Side-chain substitutions in a minibinder against a YprB ribonuclease H-like protein

The target is the YprB ribonuclease H-like domain-containing protein from the Patescibacteria group.

Target sequence: MAGKEVVLDIETANTFQEVGAYDHSKLVISVIGCYFYETDEYKAYETHELADLWPRLERCDRIIGYNTKGFDLPVMNNYYPGNFLTFSNLDIMEEIERSLGHRLKLDDVASACLGYGKTGHGLQAVEWWKQGKKDEVKKYCLDDVRVTKELYEYGLKYQALAYADRLGGRKGIPVDFVHKAAEKATINLTMPF

Starting binder sequence: QPIPPEIRALAREAAIIVLRELIRNPDADGNERLEIFDKIAAEYGADLTPDEEFDFLAALFDFLDPSSNASSAFADYTEANLEYYLEDLE

The predicted pose of the binder on its target:
Amino acid sequence: MAGKEVVLDIETANTFQEVGAYDHSKLVISVIGCYFYETDEYKAYETHELADLWPRLERCDRIIGYNTKGFDLPVMNNYYPGNFLTFSNLDIMEEIERSLGHRLKLDDVASACLGYGKTGHGLQAVEWWKQGKKDEVKKYCLDDVRVTKELYEYGLKYQALAYADRLGGRKGIPVDFVHKAAEKATINLTMPF
Amino acid sequence: QPIPPEIRALAREAAIIVLRELIRNPDADGNERLEIFDKIAAEYGADLTPDEEFDFLAALFDFLDPSSNASSAFADYTEANLEYYLEDLE
């Protein structure tokens, strides 16, 4: 885990319900929370600080998140001249869906794997932002980043995640979180053209 | 802050109805799915105070949104996801 991977999660100032459309271009970022493996640092960014974030993401080896391809990255693209979906990404929810055939809630997977999950929800973060409670939103966002980071590390360690099925049994979810960039770099060295 | 059990139960009922309607409308796009959600949420929340309505919507999203964002992940659920979550709640 000494690589240049970044775990991220966003919070928004509004919702699709408030916008009245399922359109990511109409969502407004309040906070982007990050954990940087390279520097072992948690940091939350407001929109006026994103110019400091973009170069760090451009240099990272992989973006890691939960439903980031379906939500966070499309919304972040509103603020970026490129397309974060073309970056190397690990979306843990996508990997779960690939393995099980359906999605699981972050809290359910985190509870089964880590013994704890999230204590809040995104709707509360939207309300805190409207109330000017920026520190609450940042703390909530970074707590989600930490849960996602720990879930990533669990999946790396065990090559599986876990969840409780409807009958209360604990079931394994085979996953492969190994970063392919190391394999790509090796291939590049052995294929001189 | 725990959501009152009666409010959570109401949200569970609304979530079941949302999922059933989405399954019955497999060709609905993301906007049409939001409309289905909004109509049912308004019907179930019609008699709630503002604080109760906030708790109701929070629970409703919790039943329907696997990513814990204030998003509408249900708007792009596959049929397999819809069936899984409906069975989980029933």

Nothing here has been assayed; all structures and effects on binding are model predictions.

After p.Ser68Gly/p.Asn69Gly, the binder is predicted to hold the target more tightly than the starting design does. Binder loop residue 68 gives up its packing against target Lys118 but keeps its backbone hydrogen bond to target Gly122, while residue 69 leaves target Phe71. Binder Ser67 gains a backbone hydrogen bond to target Lys118. Glycine may let the loop adopt a shape that favors such backbone contacts. This variant becomes the baseline.

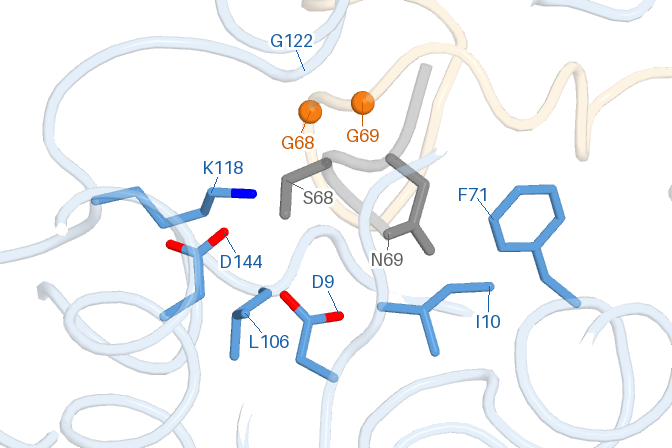
The site of p.Ser68Gly/p.Asn69Gly, with old side chains in gray, new ones in orange, and target residues including Phe71, Lys118 and Gly122 in blue. Dashes in these pictures mark polar contacts in a single prediction; the description keeps to bonds found in a majority of the models.

Judged against the baseline, p.Ala58Met/p.Thr78Ser confers no appreciable change in predicted binding. In binder helix 3, Met58 retains alanine's packing on target His121, adds a backbone hydrogen bond to it and reaches target Leu123. Loop residue 78 only grazes target Glu97 in either form. The site apparently accommodates a longer side chain without rewarding it, and the baseline stands.

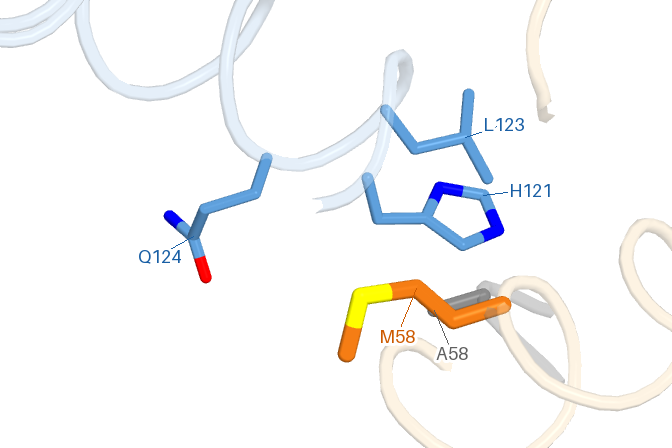
Substitution p.Ala58Met beside target His121, Leu123 and Gln124.

With p.Gly30Ala/p.Leu57Phe, predicted binding gets worse. Ala30, in binder helix 2, packs against target Tyr22, which glycine scarcely reached, whereas Phe57 in helix 3 remains as remote from target Leu123 as leucine was. The contacts do not explain the decline, and neither substitution is kept.

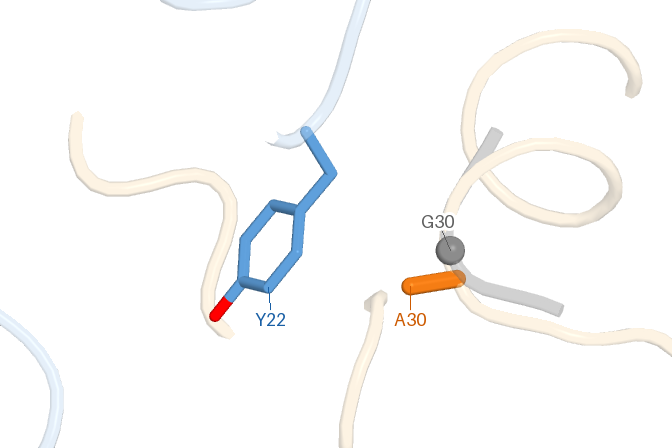
Substitution p.Gly30Ala beside target Tyr22.

The combination p.Ala73Glu/p.Asp76Thr/p.Tyr77Phe may render the binder more potent at binding the target, according to the model. All three lie in the loop before binder helix 4. Glu73 packs against and hydrogen-bonds to target Asn67, which alanine hardly reached. Thr76 replaces a salt bridge to target Arg103 with hydrogen bonds and also packs on target Tyr22, plausibly because threonine offers both a hydroxyl and a methyl group. Residue 77 still rests on Arg103. Their contributions cannot be separated, and all three enter the baseline.

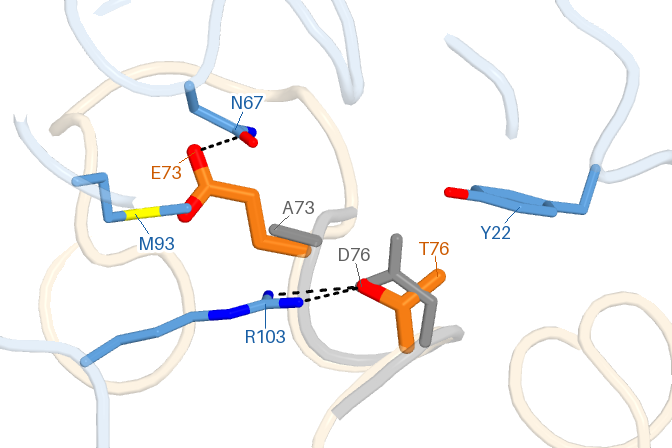
Substitutions p.Asp76Thr/p.Ala73Glu with target Tyr22, Asn67, Met93 and Arg103.

Where p.Leu34Trp/p.Glu73Lys is introduced, predicted affinity falls steeply. Trp34, in binder helix 2, covers the same target residues as leucine (Phe16, Gln17 and Ala21), but binder Phe37 and Ser72 lose their hold on Gln17, suggesting crowding by the larger ring. Lys73 forfeits the hydrogen bond to target Asn67 and brings a positive charge near target Arg103, despite gaining a backbone hydrogen bond there. Either change could be responsible, and both are discarded.

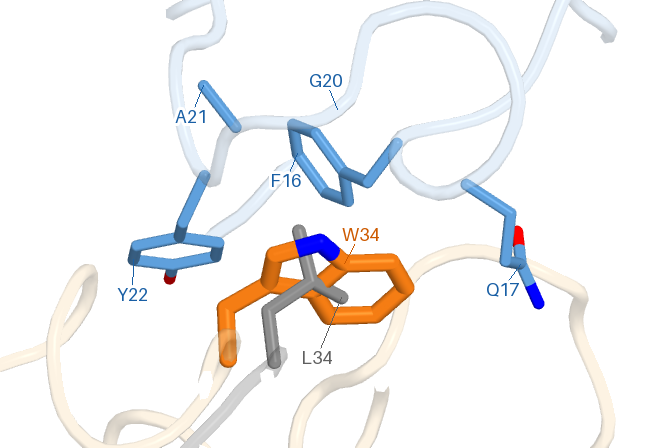
Substitution p.Leu34Trp against target Phe16, Gln17 and Ala21.

As far as predicted binding goes, p.Asn31Thr/p.Glu87Leu is neutral. Thr31, in binder helix 2, preserves asparagine's hydrogen bond to the backbone of target Tyr22 and adds packing on target Ala21. Leu87, in helix 4, cannot form glutamate's salt bridge with target Arg166. Either that bridge contributes little or the changes offset one another; the baseline is unchanged.

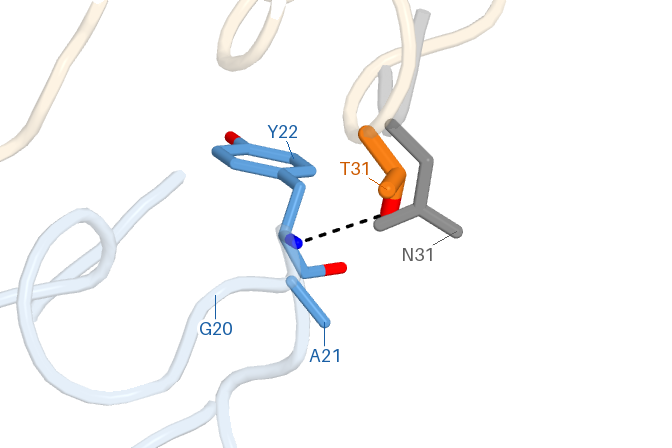
Substitution p.Asn31Thr near target Gly20, Ala21 and Tyr22.

After p.Phe61Asn/p.Ser71Asn, the binder is expected to grip the target more tightly than the baseline does. Asn61, in binder helix 3, loses the phenyl ring's packing on target Gln17 and Leu123, while binder loop residue 71 continues to lie against target Phe71. The contacts offer no clear reason for the gain, although removing a bulky ring might give the adjacent loop room to settle. Both substitutions are carried forward.

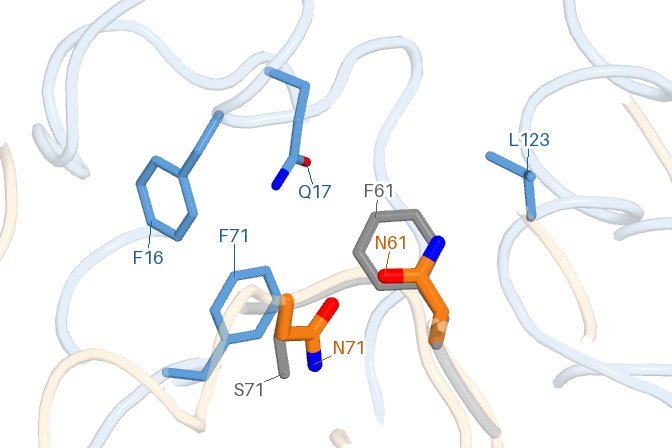
Substitutions p.Ser71Asn/p.Phe61Asn among target Phe16, Gln17, Phe71 and Leu123.

Relative to this baseline, p.Phe54Met/p.Pro66Glu confers greatly diminished predicted binding. Phe54, in binder helix 3, spans target His121, Leu123, Gln124 and Glu127; methionine reaches only Glu127. Glu66 keeps proline's contacts and adds a salt bridge to target Arg103, yet further along the binder loop Gly68 and Ser72 lose their hydrogen bonds to target Gly122 and Gln17, respectively. Loss of a broad aromatic face and of proline's rigidity may both contribute. The variant is set aside.

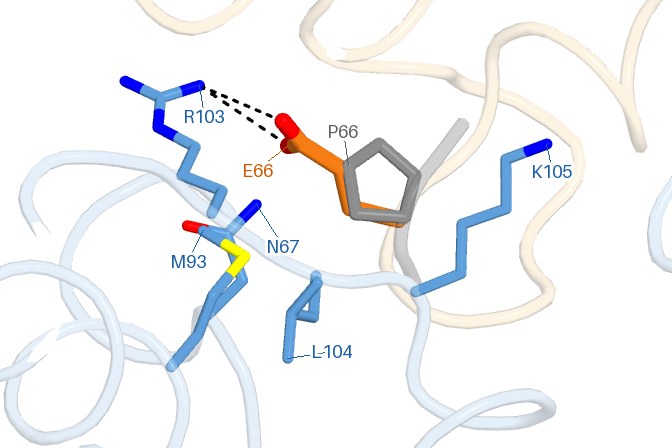
Substitution p.Pro66Glu near target Met93, Arg103 and Lys105.

In the case of p.Ile17Ala/p.Ala75Glu, modelled binding worsens. Residue 17, in binder helix 1, has no persistent target contact, so any effect there is probably on the binder's own packing. Loop residue 75 stays against target Tyr22 as glutamate. Binder Asn71 gains contacts with target Thr12 and Thr15, but binder Ser72 detaches from target Phe16 and Gln17, suggesting an unfavorable shift of the loop. The baseline is retained.

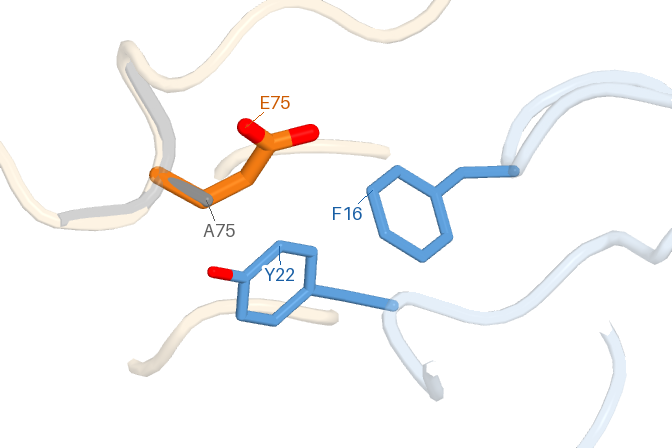
Substitution p.Ala75Glu beside target Phe16 and Tyr22.

The pair p.Asn81Asp/p.Asp88Glu appears in the model to leave the binder equally potent. In binder helix 4, Asp81 gains a salt bridge to target Arg103 but exchanges a hydrogen bond to target Glu97 for a like-charge approach. Glu88 escapes a similar approach to target Asp108 and engages target Arg166, while binder Glu87 loses its salt bridge there. These exchanges seem to cancel, and neither substitution is adopted.

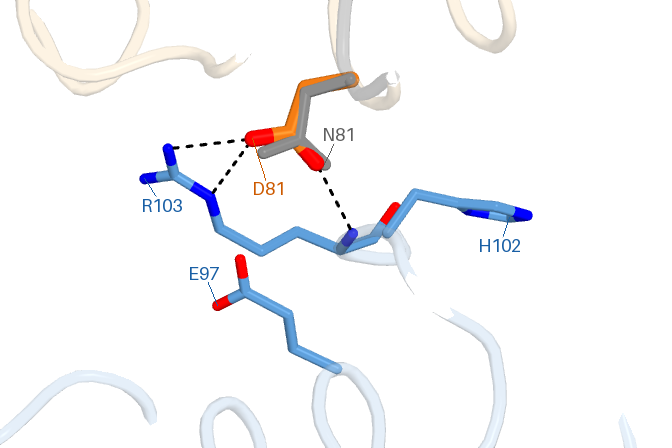
Substitution p.Asn81Asp with target Glu97, His102 and Arg103.

Where p.Ala58Leu/p.Tyr85Phe is made, predicted affinity is preserved. Binder Leu58 extends alanine's packing on target His121 and Leu123 to Gln124, and in helix 4 the ring at position 85, now without its hydroxyl, moves from target Lys105 to Arg103 and Leu104. As with methionine, extra bulk at position 58 brings no evident benefit, so the baseline stays.

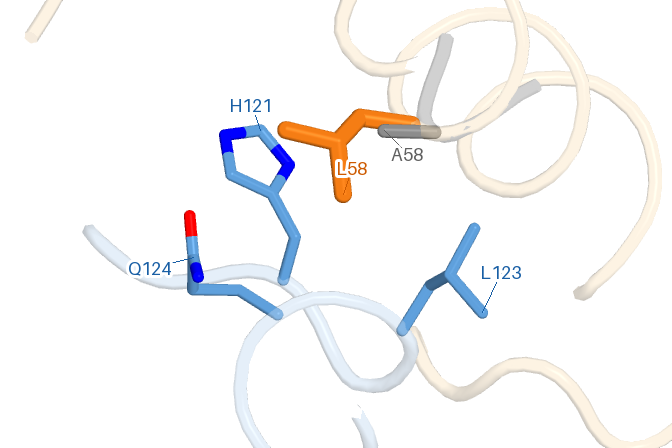
Substitution p.Ala58Leu against target His121, Leu123 and Gln124.

For predicted binding, p.Asn31Asp/p.Ser72Ala/p.Phe77Tyr is detrimental. Binder Asp31 still hydrogen-bonds to the backbone of target Tyr22, and the restored Tyr77 still packs on target Arg103. Ala72 in the loop keeps its contact with target Phe16 and reaches Tyr22, but lacks the hydroxyl to hydrogen-bond with target Gln17. That loss is the most visible candidate, though it is not isolated. None of the three is kept.

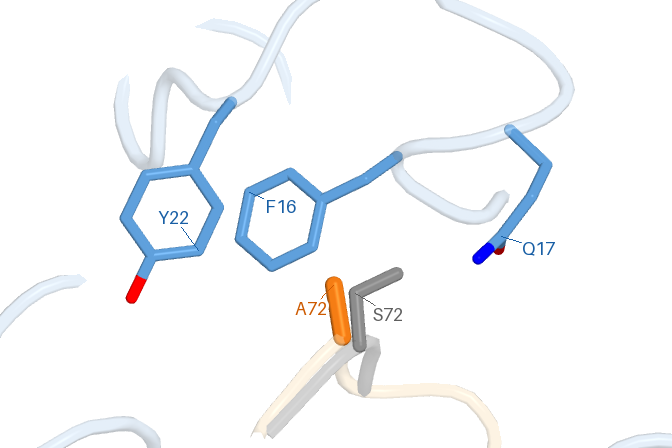
Substitution p.Ser72Ala with target Phe16, Gln17 and Tyr22.

After p.Pro66Asn/p.Phe74Ile, the binder is predicted to hold the target more loosely than the baseline does. Asn66 reproduces proline's packing on target Met93 and Arg103 and its backbone hydrogen bond to target Leu106, while Ile74 loses phenylalanine's marginal contact with target Gln17. The bond from binder Ser72 to Gln17 again disappears. Both replaced residues may help to shape the binder loop, and both remain in the baseline.

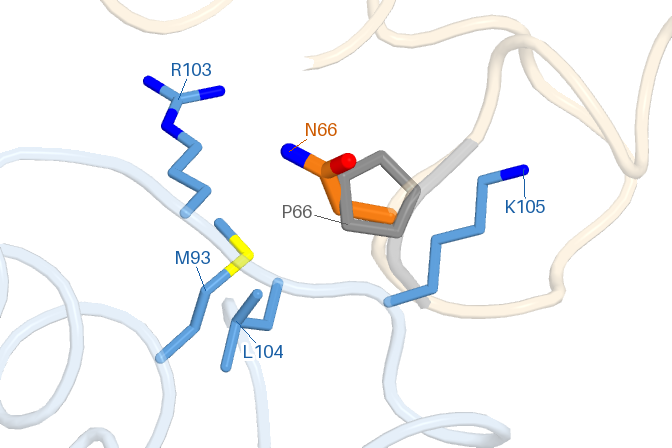
Substitution p.Pro66Asn near target Met93, Arg103 and Lys105.

Judged against the baseline, p.Phe63Lys/p.Phe77Asp confers far weaker predicted binding. Asp77 trades aromatic packing on target Arg103 for a salt bridge. Residue 63, in binder helix 3, only brushes target Lys105 in either form, but neighboring Asp62 loses its backbone hydrogen bond to that lysine, and binder Gly68 loses its bond to target Tyr140. The phenylalanines may support the binder's local structure in a way that charged residues cannot. The variant is dropped.

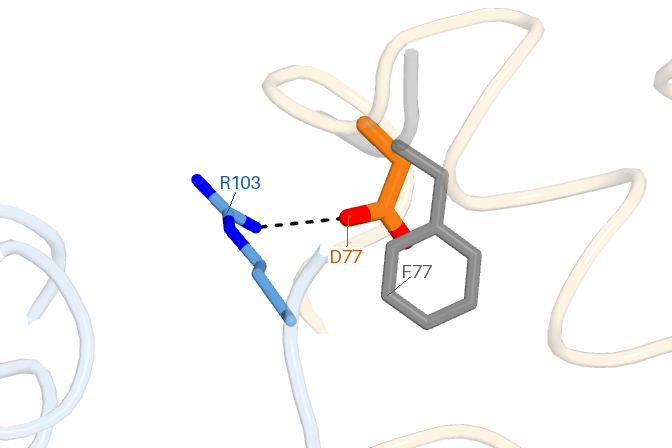
Substitution p.Phe77Asp beside target Arg103.

When it comes to p.Phe37Met/p.Ala58Leu/p.Asn81Asp, predicted binding gets much worse. The model finds no reliable placement for the binder, so new contacts cannot be described. Binder Leu58 and Asp81 were each tolerated earlier, which casts suspicion on the loss of Phe37, the helix 2 ring that rests on target Gln17. An effect of the combination is also possible, and the baseline holds.

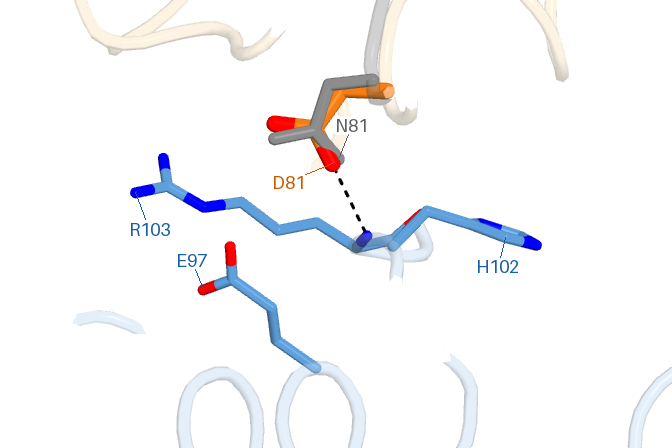
Substitution p.Asn81Asp with target Glu97, His102 and Arg103.

The pair p.Phe63Arg/p.Pro66Arg may render the binder far less potent, by prediction. Here too the complex cannot be modelled with confidence. In the baseline, binder Phe63 lies near target Lys105 and binder Pro66 packs on target Met93 and Arg103, so arginines would bring positive charge to an already basic surface. Repulsion is plausible, as is a loss of loop shape. Neither substitution is retained.

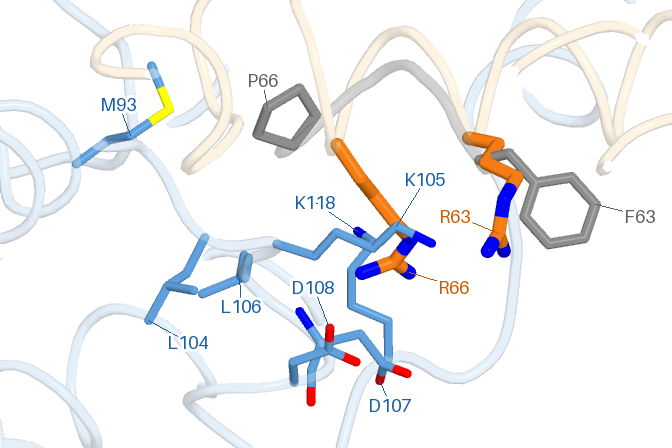
Substitutions p.Pro66Arg/p.Phe63Arg laid onto the baseline pose, with target Met93, Lys105, Leu106 and Asp108.

Where p.Glu73Asp/p.Asn81Asp is made, computed affinity is maintained. The shorter binder Asp73 loses packing on target Asn67 but keeps the hydrogen bond, and binder Asp81 again combines attraction to target Arg103 with an unfavorable approach to target Glu97. Either acid seems adequate at position 73, and the baseline is unchanged.

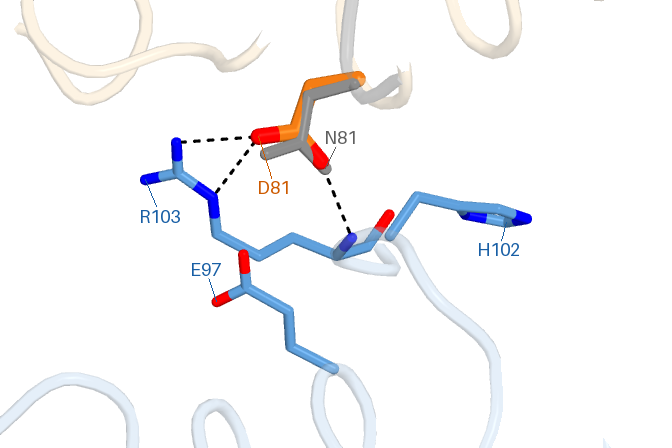
Substitution p.Asn81Asp among target Glu97, His102 and Arg103.

In terms of predicted binding, p.Asn71Ser/p.Glu73Pro is detrimental. The restored binder Ser71 packs on target Phe71 as asparagine did. Pro73 makes a backbone hydrogen bond to target Arg103 but abandons target Asn67, and binder Gly68 loses its bond to target Tyr140. As with Lys73, the missing hydrogen bond to Asn67 could matter, although the reversion at position 71 may share the cost. The variant is not adopted.

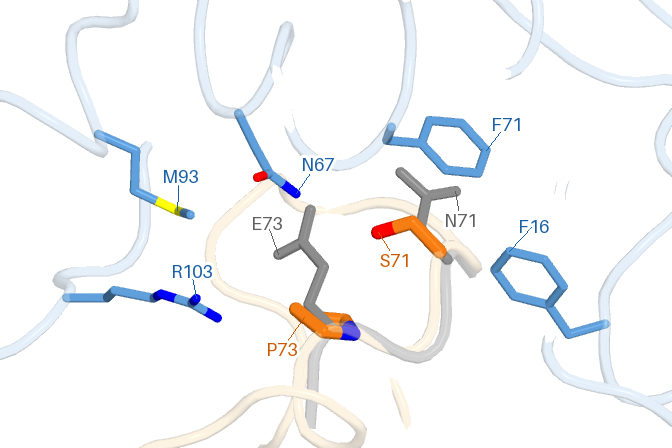
Substitutions p.Asn71Ser/p.Glu73Pro with target Asn67, Phe71 and Arg103.

The best design overall is therefore p.Phe61Asn/p.Ser68Gly/p.Asn69Gly/p.Ser71Asn/p.Ala73Glu/p.Asp76Thr/p.Tyr77Phe. Its interface is modelled with confidence, and it is predicted to bind far better than the starting design.

Final binder sequence: QPIPPEIRALAREAAIIVLRELIRNPDADGNERLEIFDKIAAEYGADLTPDEEFDFLAALNDFLDPSGGANSEFATFTEANLEYYLEDLE

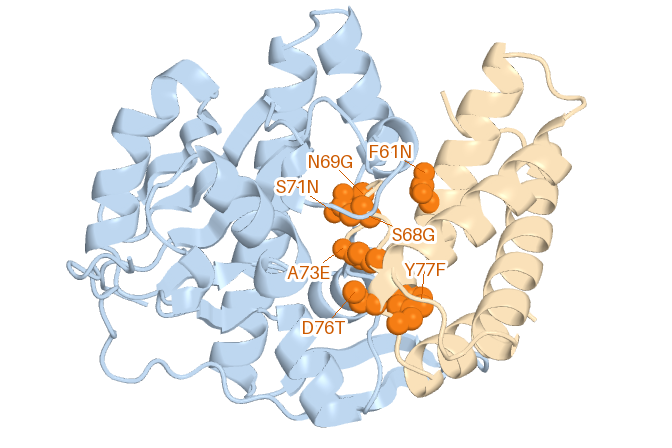
The whole final complex, with the target in pale blue, the binder in pale orange and side chains that differ from the start as orange spheres.

Because substitutions were made in groups, the preferences at individual positions remain inferences. The predictions favor a binder whose helices supply nonpolar packing: Leu34 and Phe37 around target Gln17, and Phe54 across target His121, Leu123, Gln124 and Glu127. Alanine suffices at binder position 58, and position 61 needs no aromatic ring. In helix 4, Asn81, Tyr84 and Tyr85 line the target stretch from His102 to Lys105.

The favored loop has proline at 66 and glycines at 68 and 69, with backbone hydrogen bonds to target Leu106, Gly122 and Tyr140. It continues with Asn71 against target Phe71, a serine hydroxyl at 72 for target Gln17, an acid at 73 for target Asn67, and Thr76 and Phe77 against target Arg103. The predictions disfavor basic residues near target Arg103 and Lys105, tryptophan at binder position 34, and replacement of Pro66 or the phenylalanines at 37, 54 and 63. They also give no reason to pursue salt bridges to Arg103, since no variant that adds one improves predicted binding.